# Minibinder design against a Geotrichum candidum tRNA-binding protein

The target is a tRNA-binding domain-containing protein from Geotrichum candidum.

Target sequence: MVDLRVGHIIKAIKHPDADSLYVSTIDMGDETGPRTVCSGLVNHIPLEEMQDRLVVVVANLKPVKMRGIKSAAMVLCAANDTSVEFVNPPEGSQPGERLFFETYNTSEPEPVLSPKRKIWETLQPGFTTNEQREVVFRKNGDEERKLVNKDGARCLTSSLANVPVR

Starting binder: GEEEEEEEALLRQIRMFLEDIFKFLEENGDDEDEDEESDYANLQGHFPFLSDETIELIRRLWRRRQ

The predicted pose of the binder on its target:
């Protein structure tokens, strides 16, 4: 369903026409090359911390425009009222590696999710970090499922536990 | 009222982002293949510090500007 992948922010700059946006060039393993992604993270994450880092991306949402620049993916973050942190892929991850919630790795994600199906809107409220800072999905009070790579290694935040991921 | 004071406090917290938030809604709201819920979910994902309460406030303010 949702295409969650490891991404590598090659470079980020402040958006030339917006005070609150970064524009990042992110390698997601595509043969066509890196994608441009915009994020409203100015004042929450210092520009130097954006650079040359691994992130988790949602790679199959319909692109949006952000102050005239096309944003072709979404960088997954954990956040509360005062803090934002990136979700960290497992150590040693490479751009383009797929990530799965446990037991959901048997289906290929769609190339682009149709907004009319409301897949992201339906699933995202179940994305959180647990007490151990692991990114998990939980639906309707069911057992939580950890976000992992093909080897079962987990995605963690640096400090934010028990918060939404979006 | 107390509710208005809470709303003004939320708006102050996001003031530097408001212009870019409203522009996002303007730029992406005319797509006939998307509905309002998709726009706000995308907004929240691109500005992940926005709480659900703040998103609802933004929704009300945007509707008034329409």
């Amino acid at each position: 369903m949702v295409d969650l992948r490891v991404g590598h922010i090659i470079k980020a700059i402040k958006h030339p026409d917006a005070d609150s946006l970064y524009v990042s060039t992110i390698d997601m393993g595509d043969e066509t090359g890196p994608r441009t992604v915009c994020s409203g993270l100015v004042n929450h994450i210092p520009l130097e911390e954006m650079q040359d880092r691994l992130v988790v991306v949602v790679a199959n949402l319909k692109p949006v425009k952000m102050r005239g620049i096309k944003s072709a993916a979404m960088v997954l973050c954990a956040a509360n009222d005062t803090s934002v942190e990136f979700v960290n892929p497992p150590e040693g991850s490479q751009p383009g590696e797929r990530l799965f919630f446990e037991t959901y790795n048997t289906s290929e994600p769609e190339p682009v999710l149709s907004p009319k199906r409301k897949i992201w809107e339906t699933l995202q409220p179940g994305f959180t970090t647990n007490e151990q800072r692991e990114v998990v999905f939980r639906k309707n009070g069911d057992e939580e499922r950890k976000l992992v790579n093909k080897d079962g290694a987990r995605c963690l935040t640096s400090s934010l536990a028990n918060v939404p991921v979006r | 009222g107390e509710e208005e004071e809470e709303e003004e406090a939320l708006l102050r917290q996001i003031r530097m982002f408001l212009e870019d938030i409203f522009k996002f809604l303007e730029e992406n709201g005319d797509d006939e293949d998307e509905d309002e819920e998709s726009d706000y979910a995308n907004l929240q994902g691109h500005f992940p510090f926005l709480s659900d309460e703040t998103i609802e406030l933004i929704r009300r303010l945007w509707r008034r500007r329409q």

All structures are predicted, and every binding outcome is computed from them rather than measured.

## Step 1

F24M, D35E and H46F together are predicted to impair binding relative to the starting design. Binder M24 keeps target M66 but loses V64, while E35 trades a salt bridge with target K118 for packing on K116. The new F46 ring adds target V64 and S71, apparently too little to compensate.

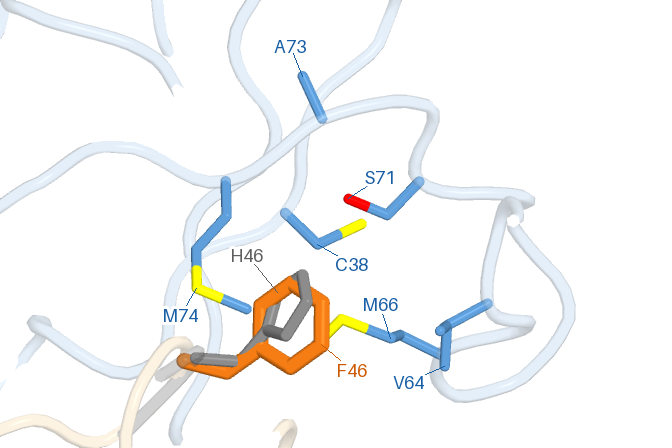
H46F near target V64, M66, S71 and M74, with the old side chain gray, the new one orange and target residues blue. Here and below, any dashes link polar atoms that lie close in one sampled model; the description keeps to bonds found in a majority of the models.

## Step 2

With F24R, N28G and E37T, predicted binding is greatly reduced. The variant cannot be placed reliably, so its contacts are unknown. Plausibly, a charged arginine suits hydrophobic target V64 and M66 poorly, glycine gives up the hydrogen bond to the target K65 backbone, and threonine cannot replace the salt bridge to target K118.

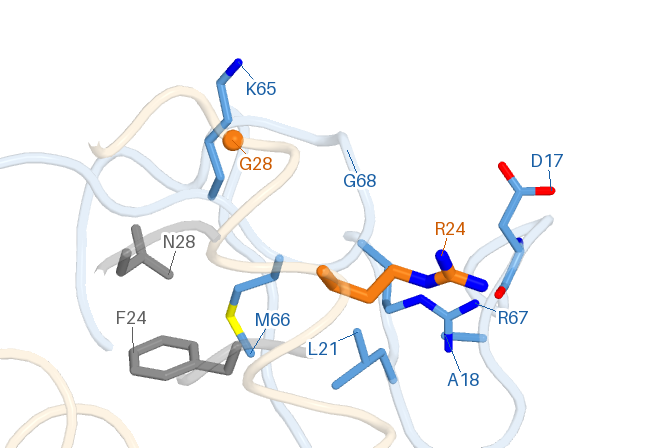
F24R and N28G laid onto the earlier design's pose, near target L21, K65, M66 and R67.

## Step 3

The pair D31E and G45I is computed to be strongly unfavorable. Binder E31 retains the salt bridge to target K62. G45, in the binder's second helix, only grazes the target, whereas isoleucine presses against target L61, M74 and W120, and neighboring binder H46 loses its M74 contact. There may be too little room here for a side chain.

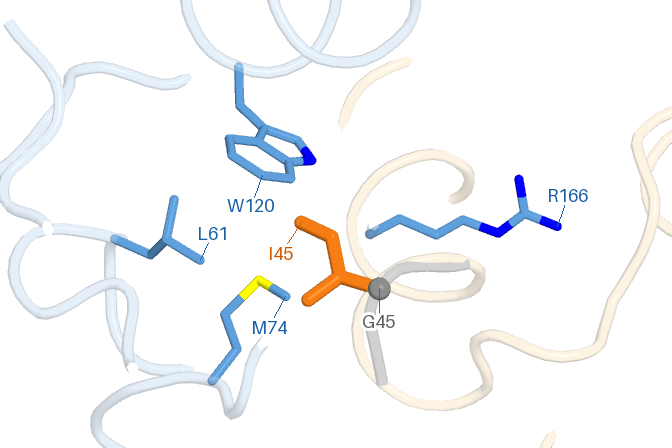
G45I with target L61, M74, W120 and R166.

## Step 4

E27Q, E37G and F49S have a large negative predicted effect. Binder Q27 still hydrogen-bonds to the backbone of target R67 and G68 but stops packing on R67, and G37 gives up the salt bridge to target K118. Binder S49 hydrogen-bonds to target H44 but no longer reaches V84. Both charge pairing and nonpolar contact shrink, and either could matter.

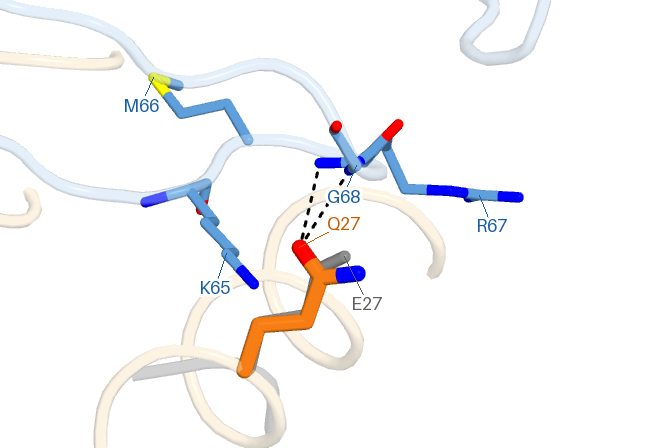
E27Q beside target K65, M66, R67 and G68.

## Step 5

E37K, Q44R and F47R are predicted to impair binding severely. No dependable model of the complex emerges, but the old contacts suggest a reason. The first two mutations put positive charges beside target K118 and R166, and the third replaces a ring resting on target L21, G40 and M66 with yet another charge.

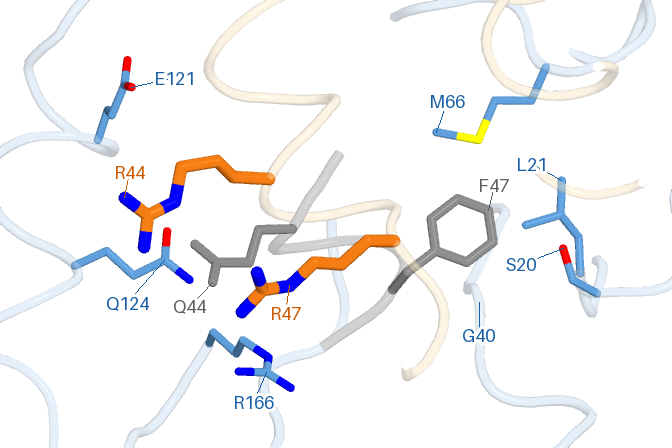
F47R and Q44R with target L21, G40, M66 and R166.

## Step 6

Predicted binding is essentially unchanged by M16I, E34I and T54S, so the starting design remains the best so far. Binder I34 lies against target K62 and P115 as glutamate did, suggesting that this contact needs no charge. Binder I16 keeps target N43 but loses S20, and position 54 makes no lasting contact.

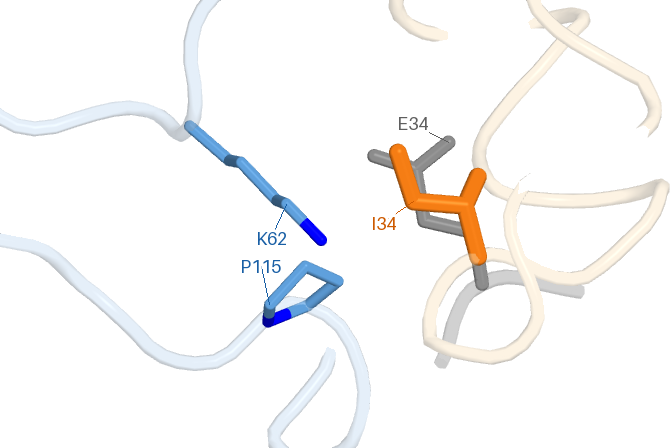
E34I next to target K62 and P115.

## Step 7

M16P, N42R and H46N are predicted to improve binding, and all three are carried forward. Binder N42 touched only target V64; the longer arginine also reaches L61 and hydrogen-bonds to the K62 backbone. Binder N46 keeps the backbone hydrogen bond with target G40 and the M66 contact but loses M74, while P16 largely withdraws from the interface. The arginine's reach is a plausible source of the gain, though it is not tested alone.

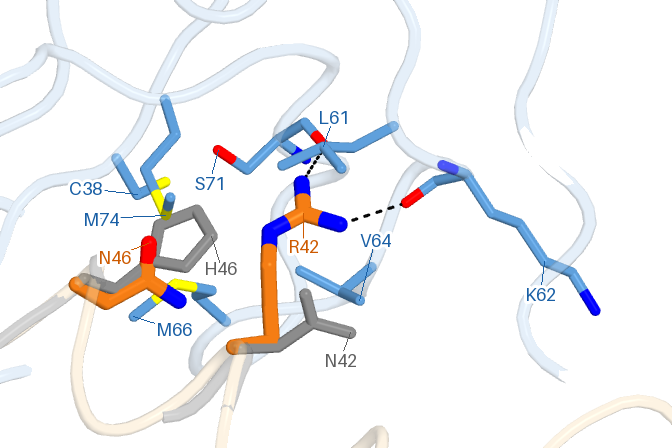
H46N and N42R among target L61, K62, V64, M66 and M74.

## Step 8

Against the new best design so far, D20G, R42S and F49L are computed to be highly unfavorable. The binder's placement becomes uncertain. Glycine removes a carboxylate that hydrogen-bonded to target S20 and paired with R67, serine is probably too short to reach the target K62 backbone, and leucine replaces the ring that lay on target H44 and V84.

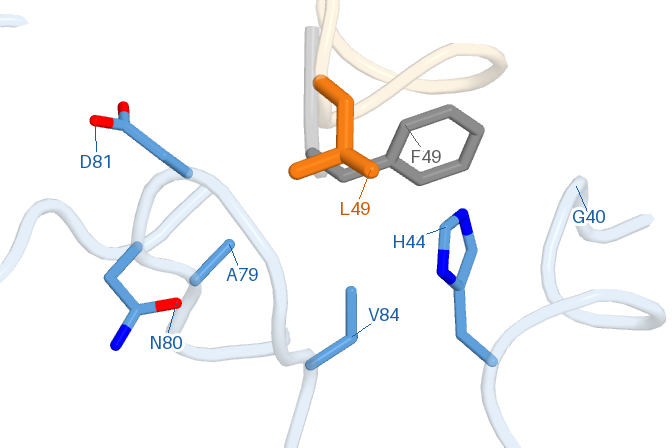
F49L with target G40, H44, A79 and V84.

## Step 9

The predicted effect of D33Q, R42S and G45Y is strongly negative. Binder Q33 loses a salt bridge to target K62, and S42 loses the hydrogen bond to that residue's backbone along with most of its packing. Binder Y45 meets target M74 and W120, but added bulk here again accompanies a poor result.

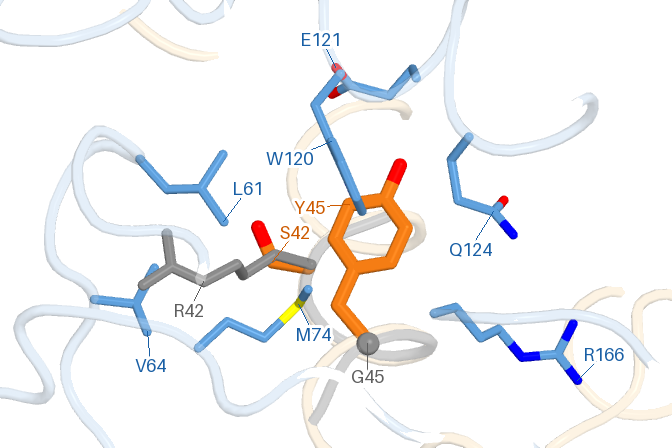
G45Y and R42S near target L61, V64, M74 and W120.

## Step 10

Q44W and G45W sharply reduce predicted binding. Binder W44 rests on target R166 as glutamine did. Binder W45 gains target L61, V64, M74 and W120, while binder R42 loses its hold on L61 and the K62 backbone. The large indole seems to compete with the arginine for space.

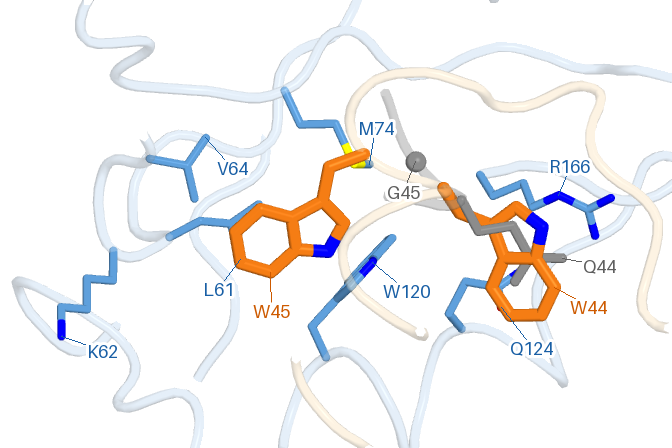
G45W and Q44W with target L61, M74, W120 and R166.

## Step 11

E32D, A41L and N46S leave predicted binding about the same and are not kept. Binder D32 remains peripheral, and the leucine at 41 adds target W120 to its E121 contact. Binder S46 loses target M66 but retains the backbone bond with G40, which may matter more than side-chain packing at this position.

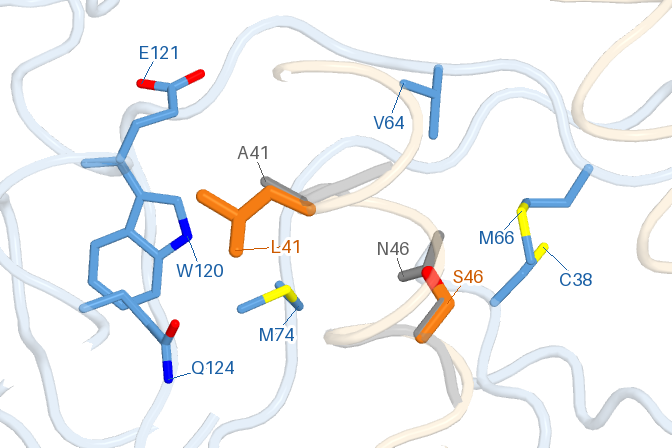
N46S and A41L with target M66, M74, W120 and E121.

## Step 12

Predicted binding is much reduced by E37I, P48L and F49M. With no trustworthy pose, only the former contacts offer clues. Isoleucine cannot form the salt bridge to target K118. Binder P48 sat against target L41, C77 and V84, with F49 on H44 and V84, and more flexible replacements may fit that surface less well despite being hydrophobic.

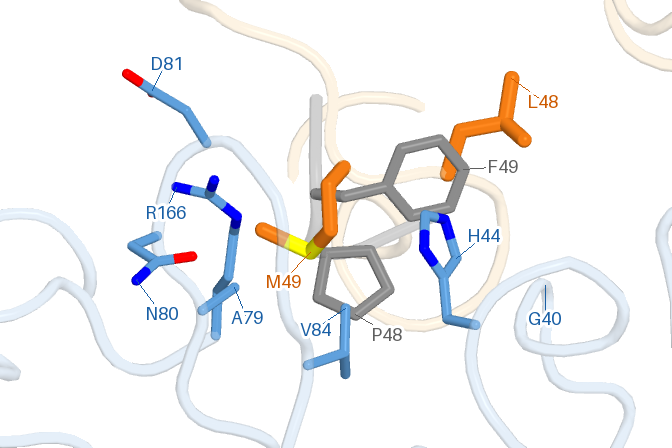
F49M and P48L near target H44, V84 and R166.

## Step 13

Q13E, E27D and R42H are computed to be unfavorable. Binder position 13 stays off the interface. One methylene shorter than glutamate, D27 loses the hydrogen bonds to the backbone of target R67 and G68, suggesting that charge alone is not enough. Binder H42 adds target M74 but forfeits the K62 backbone bond.

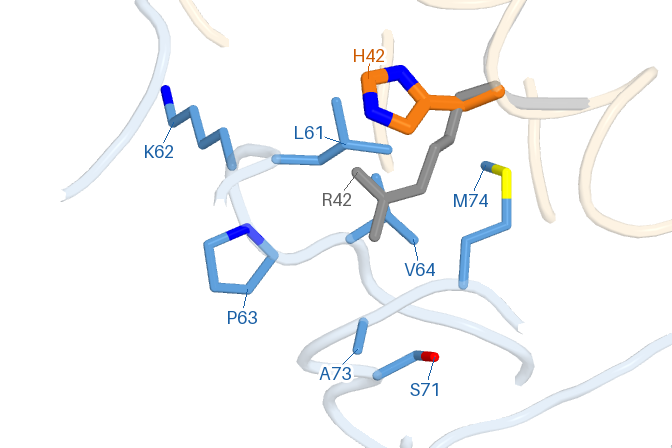
R42H among target L61, K62, V64 and M74.

## Step 14

F17A and E19P have a positive predicted effect and join the best design so far. Binder A17 sheds most of the contact with target S20 and N43, and P19 replaces a salt bridge to target R67 with a backbone hydrogen bond. Elsewhere, binder D20, N46 and F47 gain target L21, M74 and M66 respectively, while some packing on target V64 and V84 disappears. The binder may settle differently, but the contacts do not clearly explain the gain.

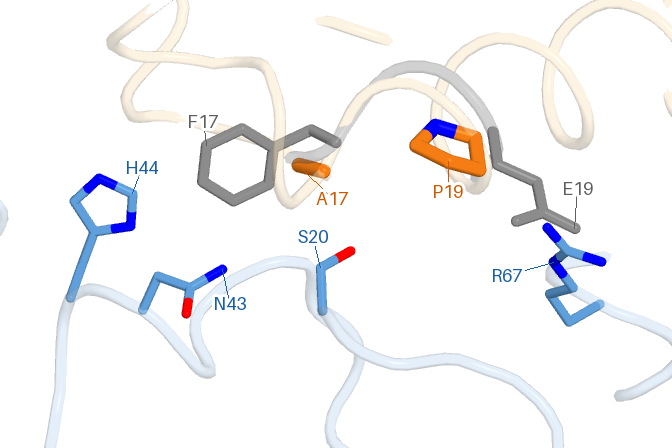
F17A and E19P with target S20, N43, H44 and R67.

## Step 15

With K23A, E34F and I58V, predicted binding is improved, and the set is carried forward. Binder E34 touched only target P115 at this stage, whereas the phenyl ring spans K62, V64 and P115. Neighboring binder D33 gains a salt bridge to target K62. Binder A23 still touches target R67 and V58 makes no stable contact, so better loop packing is the likeliest explanation, although F34 is not isolated.

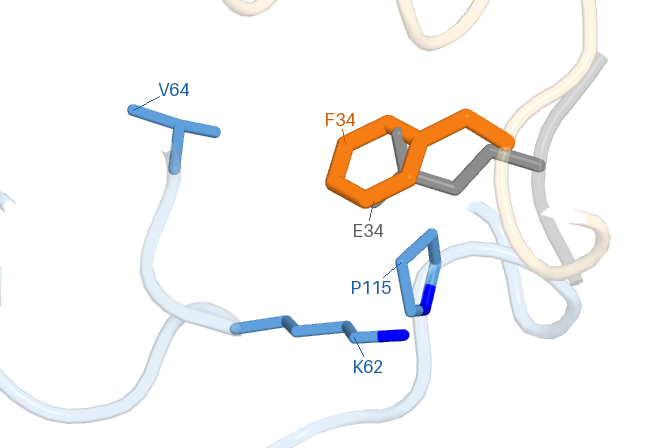
E34F beside target K62, V64 and P115.

## Step 16

S38V and A41R are computed to be roughly neutral and are not adopted. Binder V38 exchanges a hydrogen bond to target E121 for packing on P115, K118 and E121, and R41 adds a hydrogen bond to target Q124. Binder R42 switches from the target K62 backbone to a salt bridge with E121. These trades may cancel out.

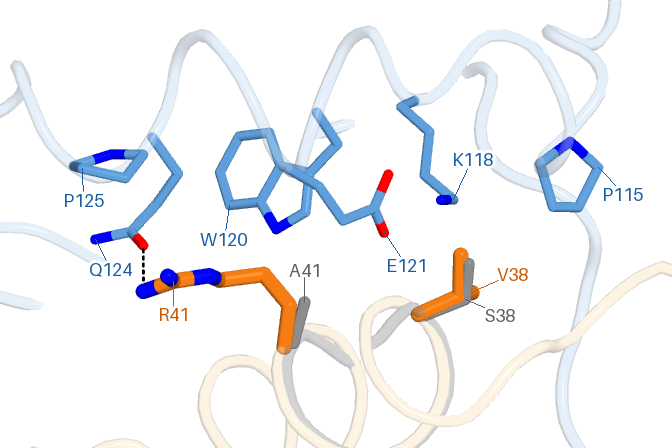
S38V and A41R with target P115, K118, E121 and Q124.

## Step 17

E2A and R64A make no appreciable difference to predicted binding, and the best design so far stands. Neither binder position has a persistent target contact before or after mutation, which fits the result.

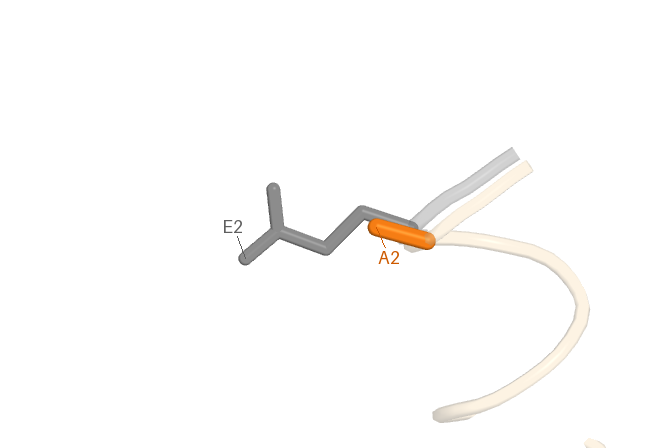
E2A, with no target residue near enough to be drawn.

## Step 18

D31E, F34D and G45E are predicted to impair binding greatly. Binder E31 keeps its salt bridge to target K62, but the small, charged D34 nearly abandons the patch that the ring covered. Binder E45 contacts target M74 and hydrogen-bonds to W120, while binder R42 loses target L61, again hinting at crowding.

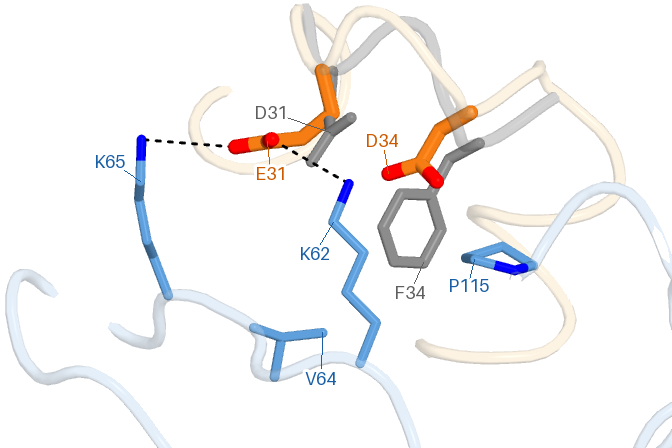
F34D and D31E near target K62, V64, K65 and P115.

## The final design and what the predictions favor

The best design overall comes from step 15 and carries M16P, F17A, E19P, K23A, E34F, N42R, H46N and I58V. Its predicted binding is greatly improved over the start.

Final binder: GEEEEEEEALLRQIRPALPDIFAFLEENGDDEDFDEESDYARLQGNFPFLSDETIELVRRLWRRRQ

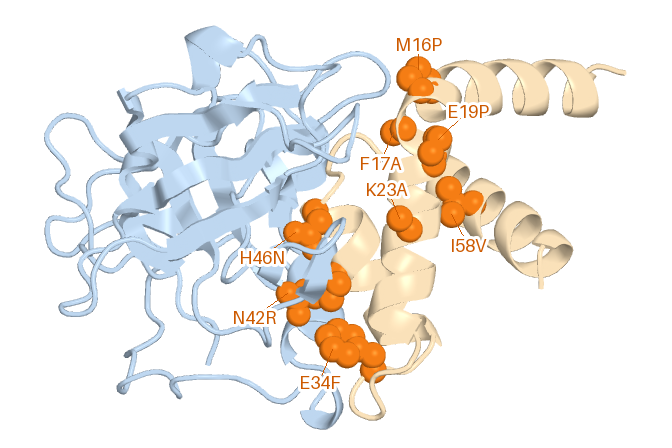
The final complex, with the target pale blue, the binder pale orange and side chains that differ from the start as orange spheres.

The predictions favor binder rings on the target's nonpolar patches: F24 on V64 and M66, F34 on V64 and P115, F47 on L21 and M66, P48 on L41 and C77, and F49 against H44. Around these, they favor acidic binder residues facing basic target ones: D20 with R67, D31 and D33 with K62, and D35 and E37 with K118. Binder positions 27 and 42 suit long polar side chains that reach the target backbone, while 46 accepts asparagine or serine and bonds to target G40 through its own backbone.

Because the mutations come in groups, each preference is an inference. The predictions argue against replacing those rings, shortening binder E27 or R42, and putting positive charge at binder 37 and 44, opposite target K118 and R166. They also favor keeping glycine at binder 45, where every replacement tried adds contacts yet belongs to a variant with much weaker predicted binding.